Researcher: A methionine on one of the target's helices lies at the heart of this site, ringed by binder side chains. The target is the S23 ribosomal protein from Bacteroidota, and the design is a 64-residue minibinder.

Target: MVEKTKFKFEKLRIWQDAMNLGEQINLIADDFPKKEAYNLSSQICRAADSVALNISEGSIVQSKPEFRKFLGYSVRSLAEVVTCLYKASNRAYISDKEFEKLYDCCFKLMNMIIAFRNKI

Starting binder: GDAELEAWVFSFLKELMEKGAGDPDDPDFVEQVVSIVKFLFPDASEERIREIYERAKRELRALQ

Predicted complex (target, then binder):
Amino acid sequence: MVEKTKFKFEKLRIWQDAMNLGEQINLIADDFPKKEAYNLSSQICRAADSVALNISEGSIVQSKPEFRKFLGYSVRSLAEVVTCLYKASNRAYISDKEFEKLYDCCFKLMNMIIAFRNKI
Amino acid sequence: GDAELEAWVFSFLKELMEKGAGDPDDPDFVEQVVSIVKFLFPDASEERIREIYERAKRELRALQ
């Protein structure tokens, strides 16, 4: 097995939580109606995956301004996820319980990322 | 003591609490904060970071 935690971002909880969000979103989007395959399902999955991708990409640059920029991209991607969750809820693709859980997850993660960005 | 580290953790926790980012007694929230602090201050031990976190939490609660 390859050594697991060689990259510093792997130990960041915001990255780990963003990775988990992406997996959770992928699972719920897989159950959306087929008509959404290239619409809402694609949109929410791409937005959710981008959160972690931007955190990791930003973490390896040797410039604090560039890191802050990539964290900003993660925040924007989370806003897109939240909007897509509202659409999924309005279309009855997810339960109220699923919506509330993921909405709260996005809110806490977004505020953690914003606060982190403000302090680097 | 590391005055820079202590001031940084205090300021960070204060902002997080103001934003409603989590409960400072929640173990998951603590681990998120510790991981960020360790990322930015890699020479500080996690034990020292947790001590500083607990002090910051107490000081912020005393301010209401």

How do they meet?

Modeller: Two binder helices and their connecting loop cover that methionine, Met112, and the target's nearby Ala115 and Phe116. Polar target residues, including Arg13, Asp17, Asn111 and Lys119, border this patch. Every structure and every effect on binding here is a computed prediction, not a measurement.

Researcher: The first step changes binder glutamate 31, which rests against the target's Arg13 from helix 2, to glutamine. What is the expected outcome?

Modeller: Probably unchanged binding, so the starting design remains the current lead. Gln31 only grazes Arg13, which suggests that a negative charge here adds little.

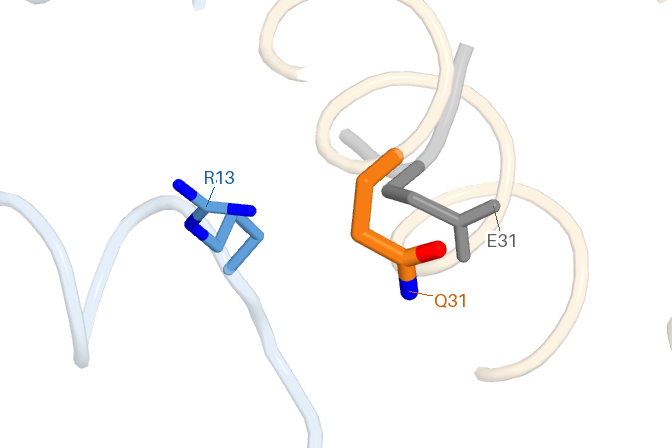
Binder glutamate 31 to glutamine beside target Arg13, with the old side chain gray, the new one orange and the target blue. These views use one predicted model apiece and draw its polar contacts as dashes; only those that persist from model to model count as bonds in the text.

Researcher: Binder Ile36, in helix 2, lies against the target's Met112 and Phe116. Weaker or stronger with isoleucine 36 to serine?

Modeller: Weaker, by prediction, and isoleucine stays. Ser36 keeps Phe116 but loses Met112. A small polar side chain probably fits this greasy surface less well.

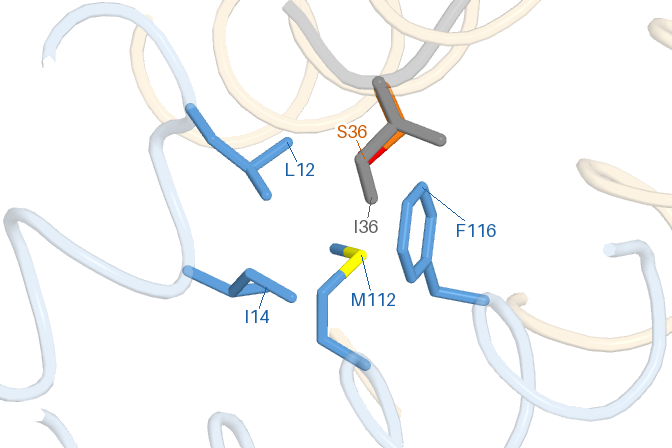
Binder isoleucine 36 to serine, with target Leu12, Ile14, Met112 and Phe116.

Researcher: In the binder's loop, Gly20 just brushes the target's Phe107. What does glycine 20 to lysine do?

Modeller: It is predicted to strengthen binding, and joins the current lead. Lys20 also only brushes Phe107, so the contacts don't explain the gain. Replacing flexible glycine may steady the loop.

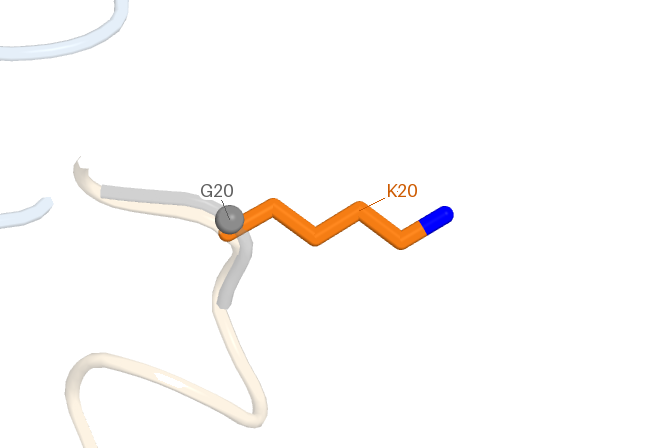
Binder glycine 20 to lysine, with no target residue near enough to draw.

Researcher: Binder Glu15, in helix 1, touches the target's Ala115, hydrogen-bonds to Asn118 and forms a salt bridge with Lys119. What should we expect from glutamate 15 to tryptophan?

Modeller: Probably diminished binding in the model, so glutamate stays. Trp15 lies against Ala115 and Asn118, but both polar links are gone. A bulky neutral ring apparently cannot replace a carboxylate at this polar edge.

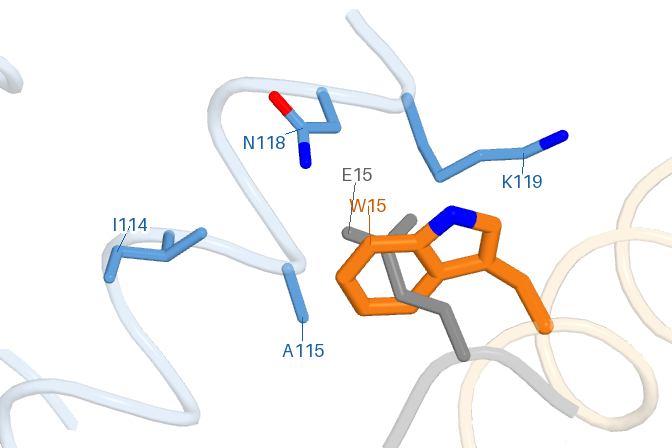
Binder glutamate 15 to tryptophan, with target Ile114, Ala115, Asn118 and Lys119.

Researcher: Binder Asp28, in helix 2, makes a salt bridge with the target's Arg13. Weaker or stronger with aspartate 28 to valine?

Modeller: Stronger, as computed, and the mutation is carried forward. Val28 only skims the target's Arg13 and Asp17, while binder Gln32 gains contact with target Ile14. Removing a negative charge near Asp17 may be worth more than the salt bridge.

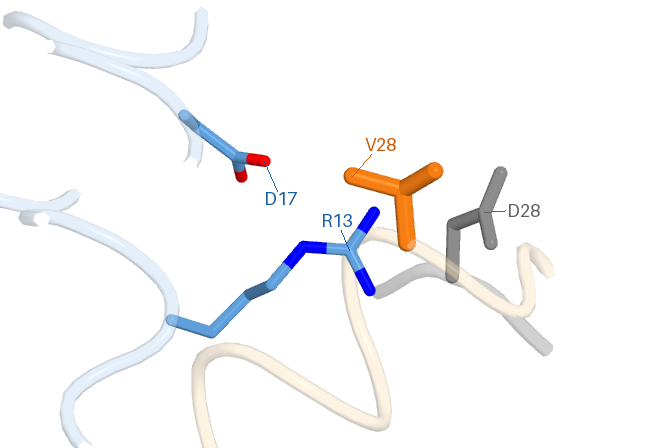
Binder aspartate 28 to valine, with target Arg13 and Asp17.

Researcher: Given those light contacts with Arg13 and Asp17, what does changing binder valine 28 to glutamine do?

Modeller: Nothing notable; predicted binding holds steady, and the current lead keeps valine. Gln28 grazes Arg13, and binder Phe12 picks up target Met112. Two quite different neutral residues fare alike, which points to losing aspartate as the likely benefit.

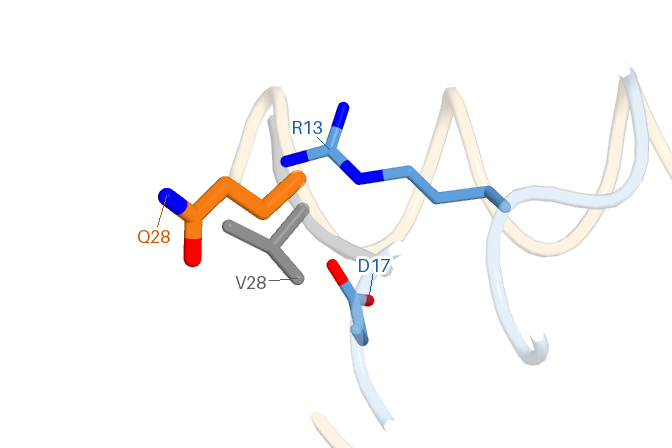
Binder valine 28 to glutamine, with target Arg13 and Asp17.

Researcher: Binder Gln32, in helix 2, nestles against the target's Arg13, Ile14 and Met112 and hydrogen-bonds to Asp17. What is the expected outcome of glutamine 32 to arginine?

Modeller: Greatly diminished binding is predicted, so glutamine stays. The variant cannot be placed reliably on the target, leaving its contacts unknown. Arginine may be too long for this spot, and would bring positive charge close to Arg13.

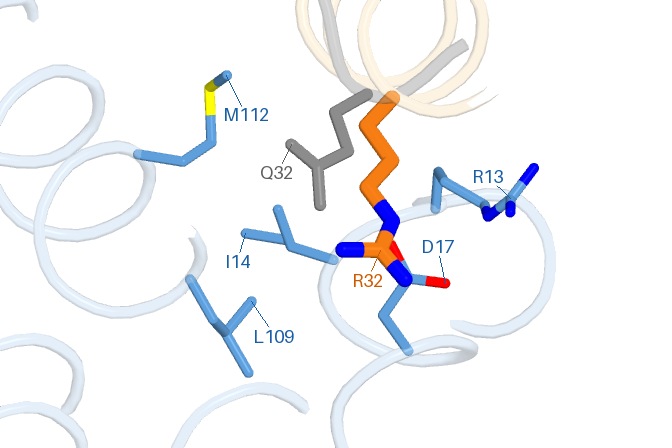
Binder glutamine 32 to arginine, laid onto the earlier design's pose, with target Arg13, Ile14, Asp17 and Met112.

Researcher: Binder Glu6, in helix 1, has no consistent contact with the target. Weaker or stronger with glutamate 6 to arginine?

Modeller: Weaker in the prediction, so the mutation is dropped. Arg6 has no consistent contact either, and the interface offers no explanation. Reversing the charge might affect the binder's own helix.

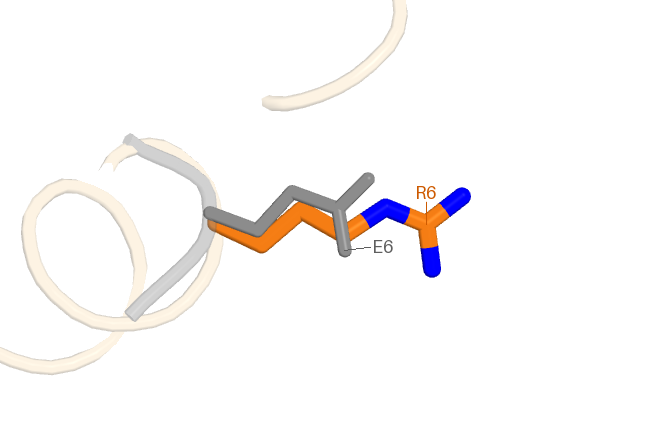
Binder glutamate 6 to arginine, with no target residue near enough to draw.

Researcher: Back to binder Gln32, which meets the target's Arg13, Ile14 and Met112 and bonds to Asp17. What does glutamine 32 to tryptophan do?

Modeller: It sharply weakens predicted binding, and glutamine again stays. Trp32 still hydrogen-bonds to Asp17 and touches Arg13 and Met112, but trades Ile14 for target Lys108. Binder Glu15 gains a salt bridge to target Lys119 yet leaves Ala115, and binder Ala21 leaves target Asn111. The large ring probably shifts how the binder sits, so the hydrogen bond alone seems insufficient.

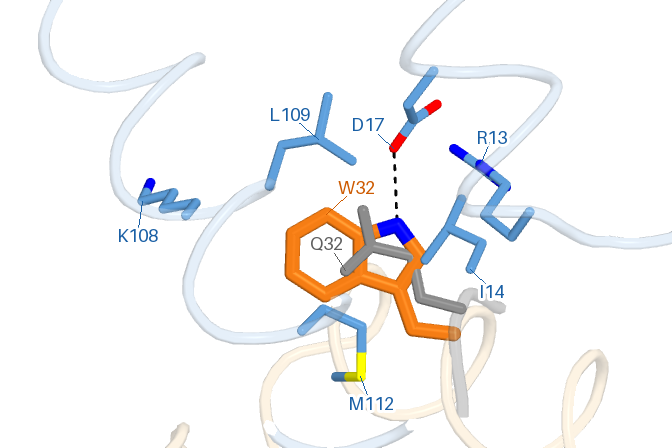
Binder glutamine 32 to tryptophan, with target Arg13, Ile14, Asp17, Lys108 and Met112.

Researcher: Binder Leu16, in helix 1, covers the target's Met112 and Ala115. What should we expect from leucine 16 to arginine?

Modeller: Diminished binding is expected, so leucine is retained. Arg16 keeps only Ala115. Despite new contacts, including a salt bridge from binder Asp26 to target Lys108, binder Phe12 loses target Phe116, and binder Glu15 loses Ala115 and its bond to Asn118. A charge on the hydrophobic patch probably unsettles this helix's packing.

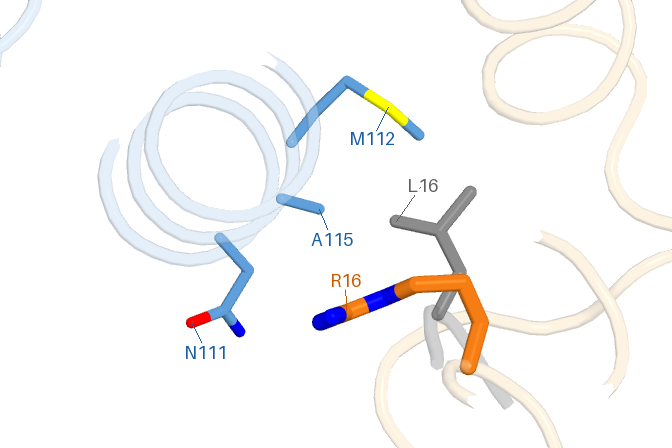
Binder leucine 16 to arginine, with target Asn111, Met112 and Ala115.

Researcher: Weaker or stronger with binder isoleucine 36 to leucine, at the position facing the target's Met112 and Phe116?

Modeller: Much weaker, as modelled, so the current lead stands. Leu36 keeps both contacts and adds target Ile14, which binder Gln32 loses, while binder Trp8 and Glu15 gain links to target Lys119. These contacts hardly explain so large a drop. Isoleucine's particular branching may matter.

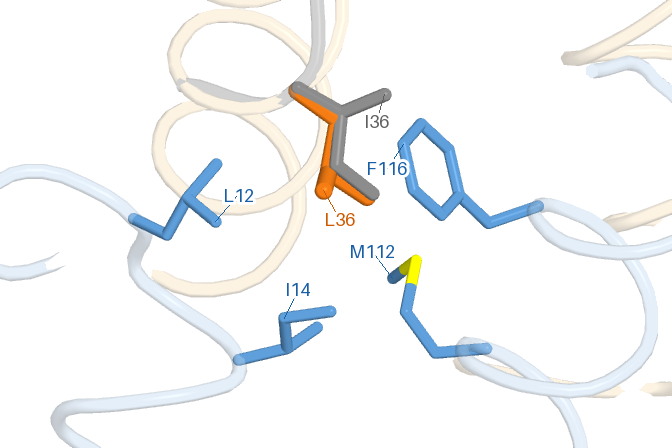
Binder isoleucine 36 to leucine, with target Leu12, Ile14, Met112 and Phe116.

Researcher: Further along helix 2, binder Phe39 touches the target's Lys8, Leu12, Ser59 and Phe67. What does phenylalanine 39 to methionine do?

Modeller: It strengthens predicted binding and enters the current lead. Met39 keeps all but Ser59. Binder Lys19 gains a backbone hydrogen bond to target Asn111 and binder Ala21 reaches target Met112, though binder Ser35 stops packing against target Arg13. A flexible hydrophobic chain may let the binder settle better than a rigid ring does.

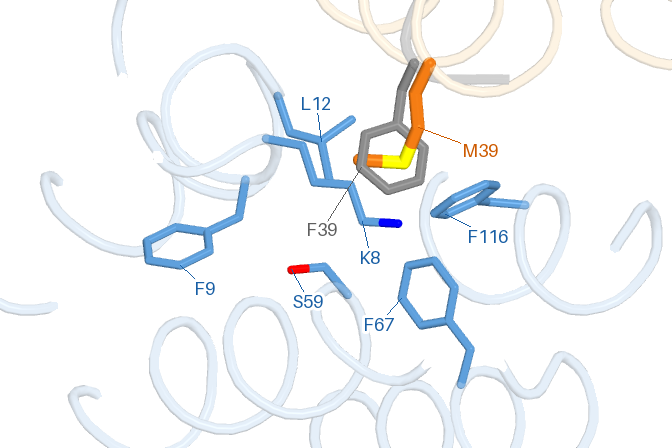
Binder phenylalanine 39 to methionine, with target Lys8, Leu12, Ser59 and Phe67.

Researcher: Besides that backbone bond, binder Lys19 in helix 1 lies along the target's Asn111 and Ile114. What is the expected outcome of lysine 19 to valine?

Modeller: Probably diminished binding, by prediction, so lysine stays. Val19 preserves both interactions with Asn111 but loses Ile114, and binder Ala21 slips off target Met112. Lysine's long carbon chain likely provides reach that valine lacks.

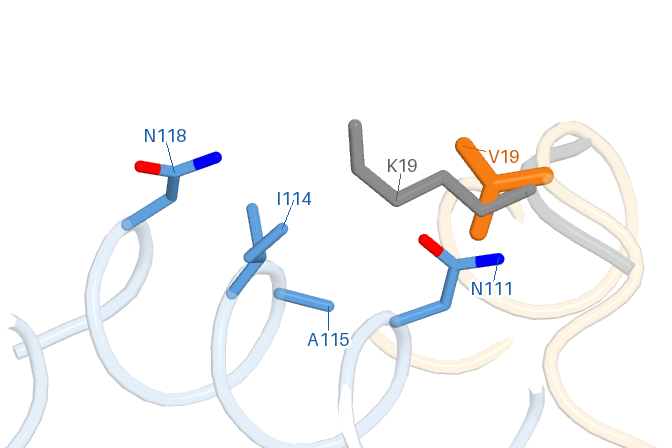
Binder lysine 19 to valine, with target Asn111, Ile114, Ala115 and Asn118.

Researcher: Binder Ile36 now contacts the target's Ile14, Met112 and Phe116. Weaker or stronger with isoleucine 36 to valine?

Modeller: Far weaker, as computed, and isoleucine is kept. Val36 holds only Phe116. Binder Val28 and Glu31 lose target Arg13, although binder Ser35 regains it and binder Met39 reaches target Ser59. With serine, leucine and valine all falling short, exact shape seems to count. The contacts don't explain why serine, in an earlier lead, costs less.

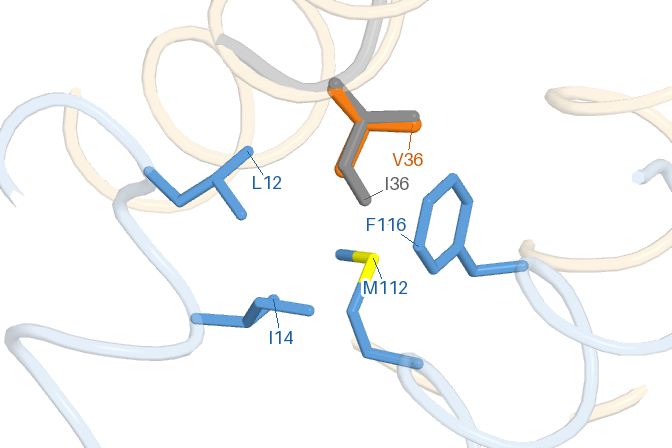
Binder isoleucine 36 to valine, with target Leu12, Ile14, Met112 and Phe116.

Researcher: In the loop, binder Ala21 tucks against the target's Asn111 and Met112. What does alanine 21 to glycine do?

Modeller: It is predicted to weaken binding greatly, so alanine stays. No dependable bound arrangement emerges. Losing the methyl group may both remove a snug contact and loosen the loop.

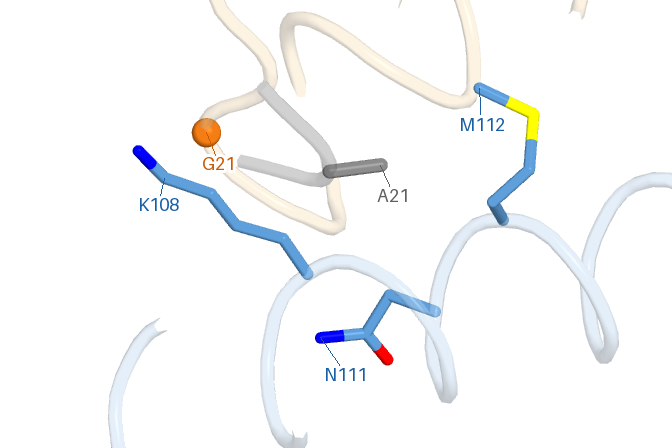
Binder alanine 21 to glycine, laid onto the earlier design's pose, with target Lys108, Asn111 and Met112.

Researcher: At that same spot against Asn111 and Met112, what should we expect from binder alanine 21 to tyrosine?

Modeller: Diminished binding is expected, and alanine remains. Tyr21 touches the target's Asn111 and Ala115 but not Met112, which binder Val33 now reaches. Binder Lys19 loses its hold on Asn111, and binder Glu15 loses Ala115. The ring probably crowds a space suited to a methyl group.

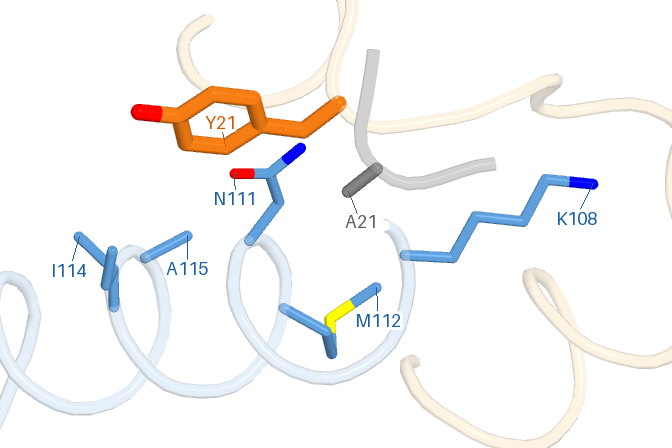
Binder alanine 21 to tyrosine, with target Asn111, Met112 and Ala115.

Researcher: Which design ranks best overall?

Modeller: The one combining glycine 20 to lysine, aspartate 28 to valine and phenylalanine 39 to methionine. Its predicted binding is far better than the starting design's, and its interface is modelled with confidence.

Final binder: GDAELEAWVFSFLKELMEKKAGDPDDPVFVEQVVSIVKMLFPDASEERIREIYERAKRELRALQ

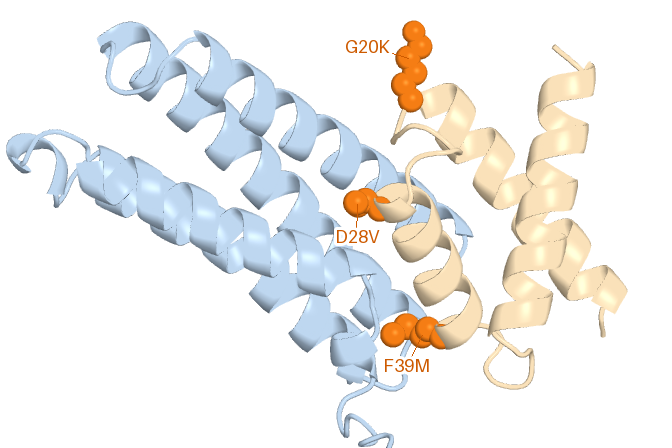
The final complex, with the target pale blue, the binder pale orange and the side chains that differ from the start as orange spheres.

Researcher: So what does this target want from a binder?

Modeller: The predictions favor closely fitted hydrophobic side chains around the target's Met112, Ala115 and Phe116: leucine at binder position 16, alanine at 21 and specifically isoleucine at 36. Binder Phe12, Phe29 and Leu40 also cover this patch, though no step tests them.

Around that core, they favor binder Gln32 bonding to target Asp17, binder Glu15 bonding to target Asn118, and binder Lys19 stretching along target Asn111 and Ile114. They also prefer a neutral residue at binder position 28, methionine over phenylalanine at 39 and lysine over glycine at 20.

In the binder, they argue against glycine at 21, large rings at 15, 21 or 32, arginine at 6, 16 or 32, and even conservative substitutes for Ile36.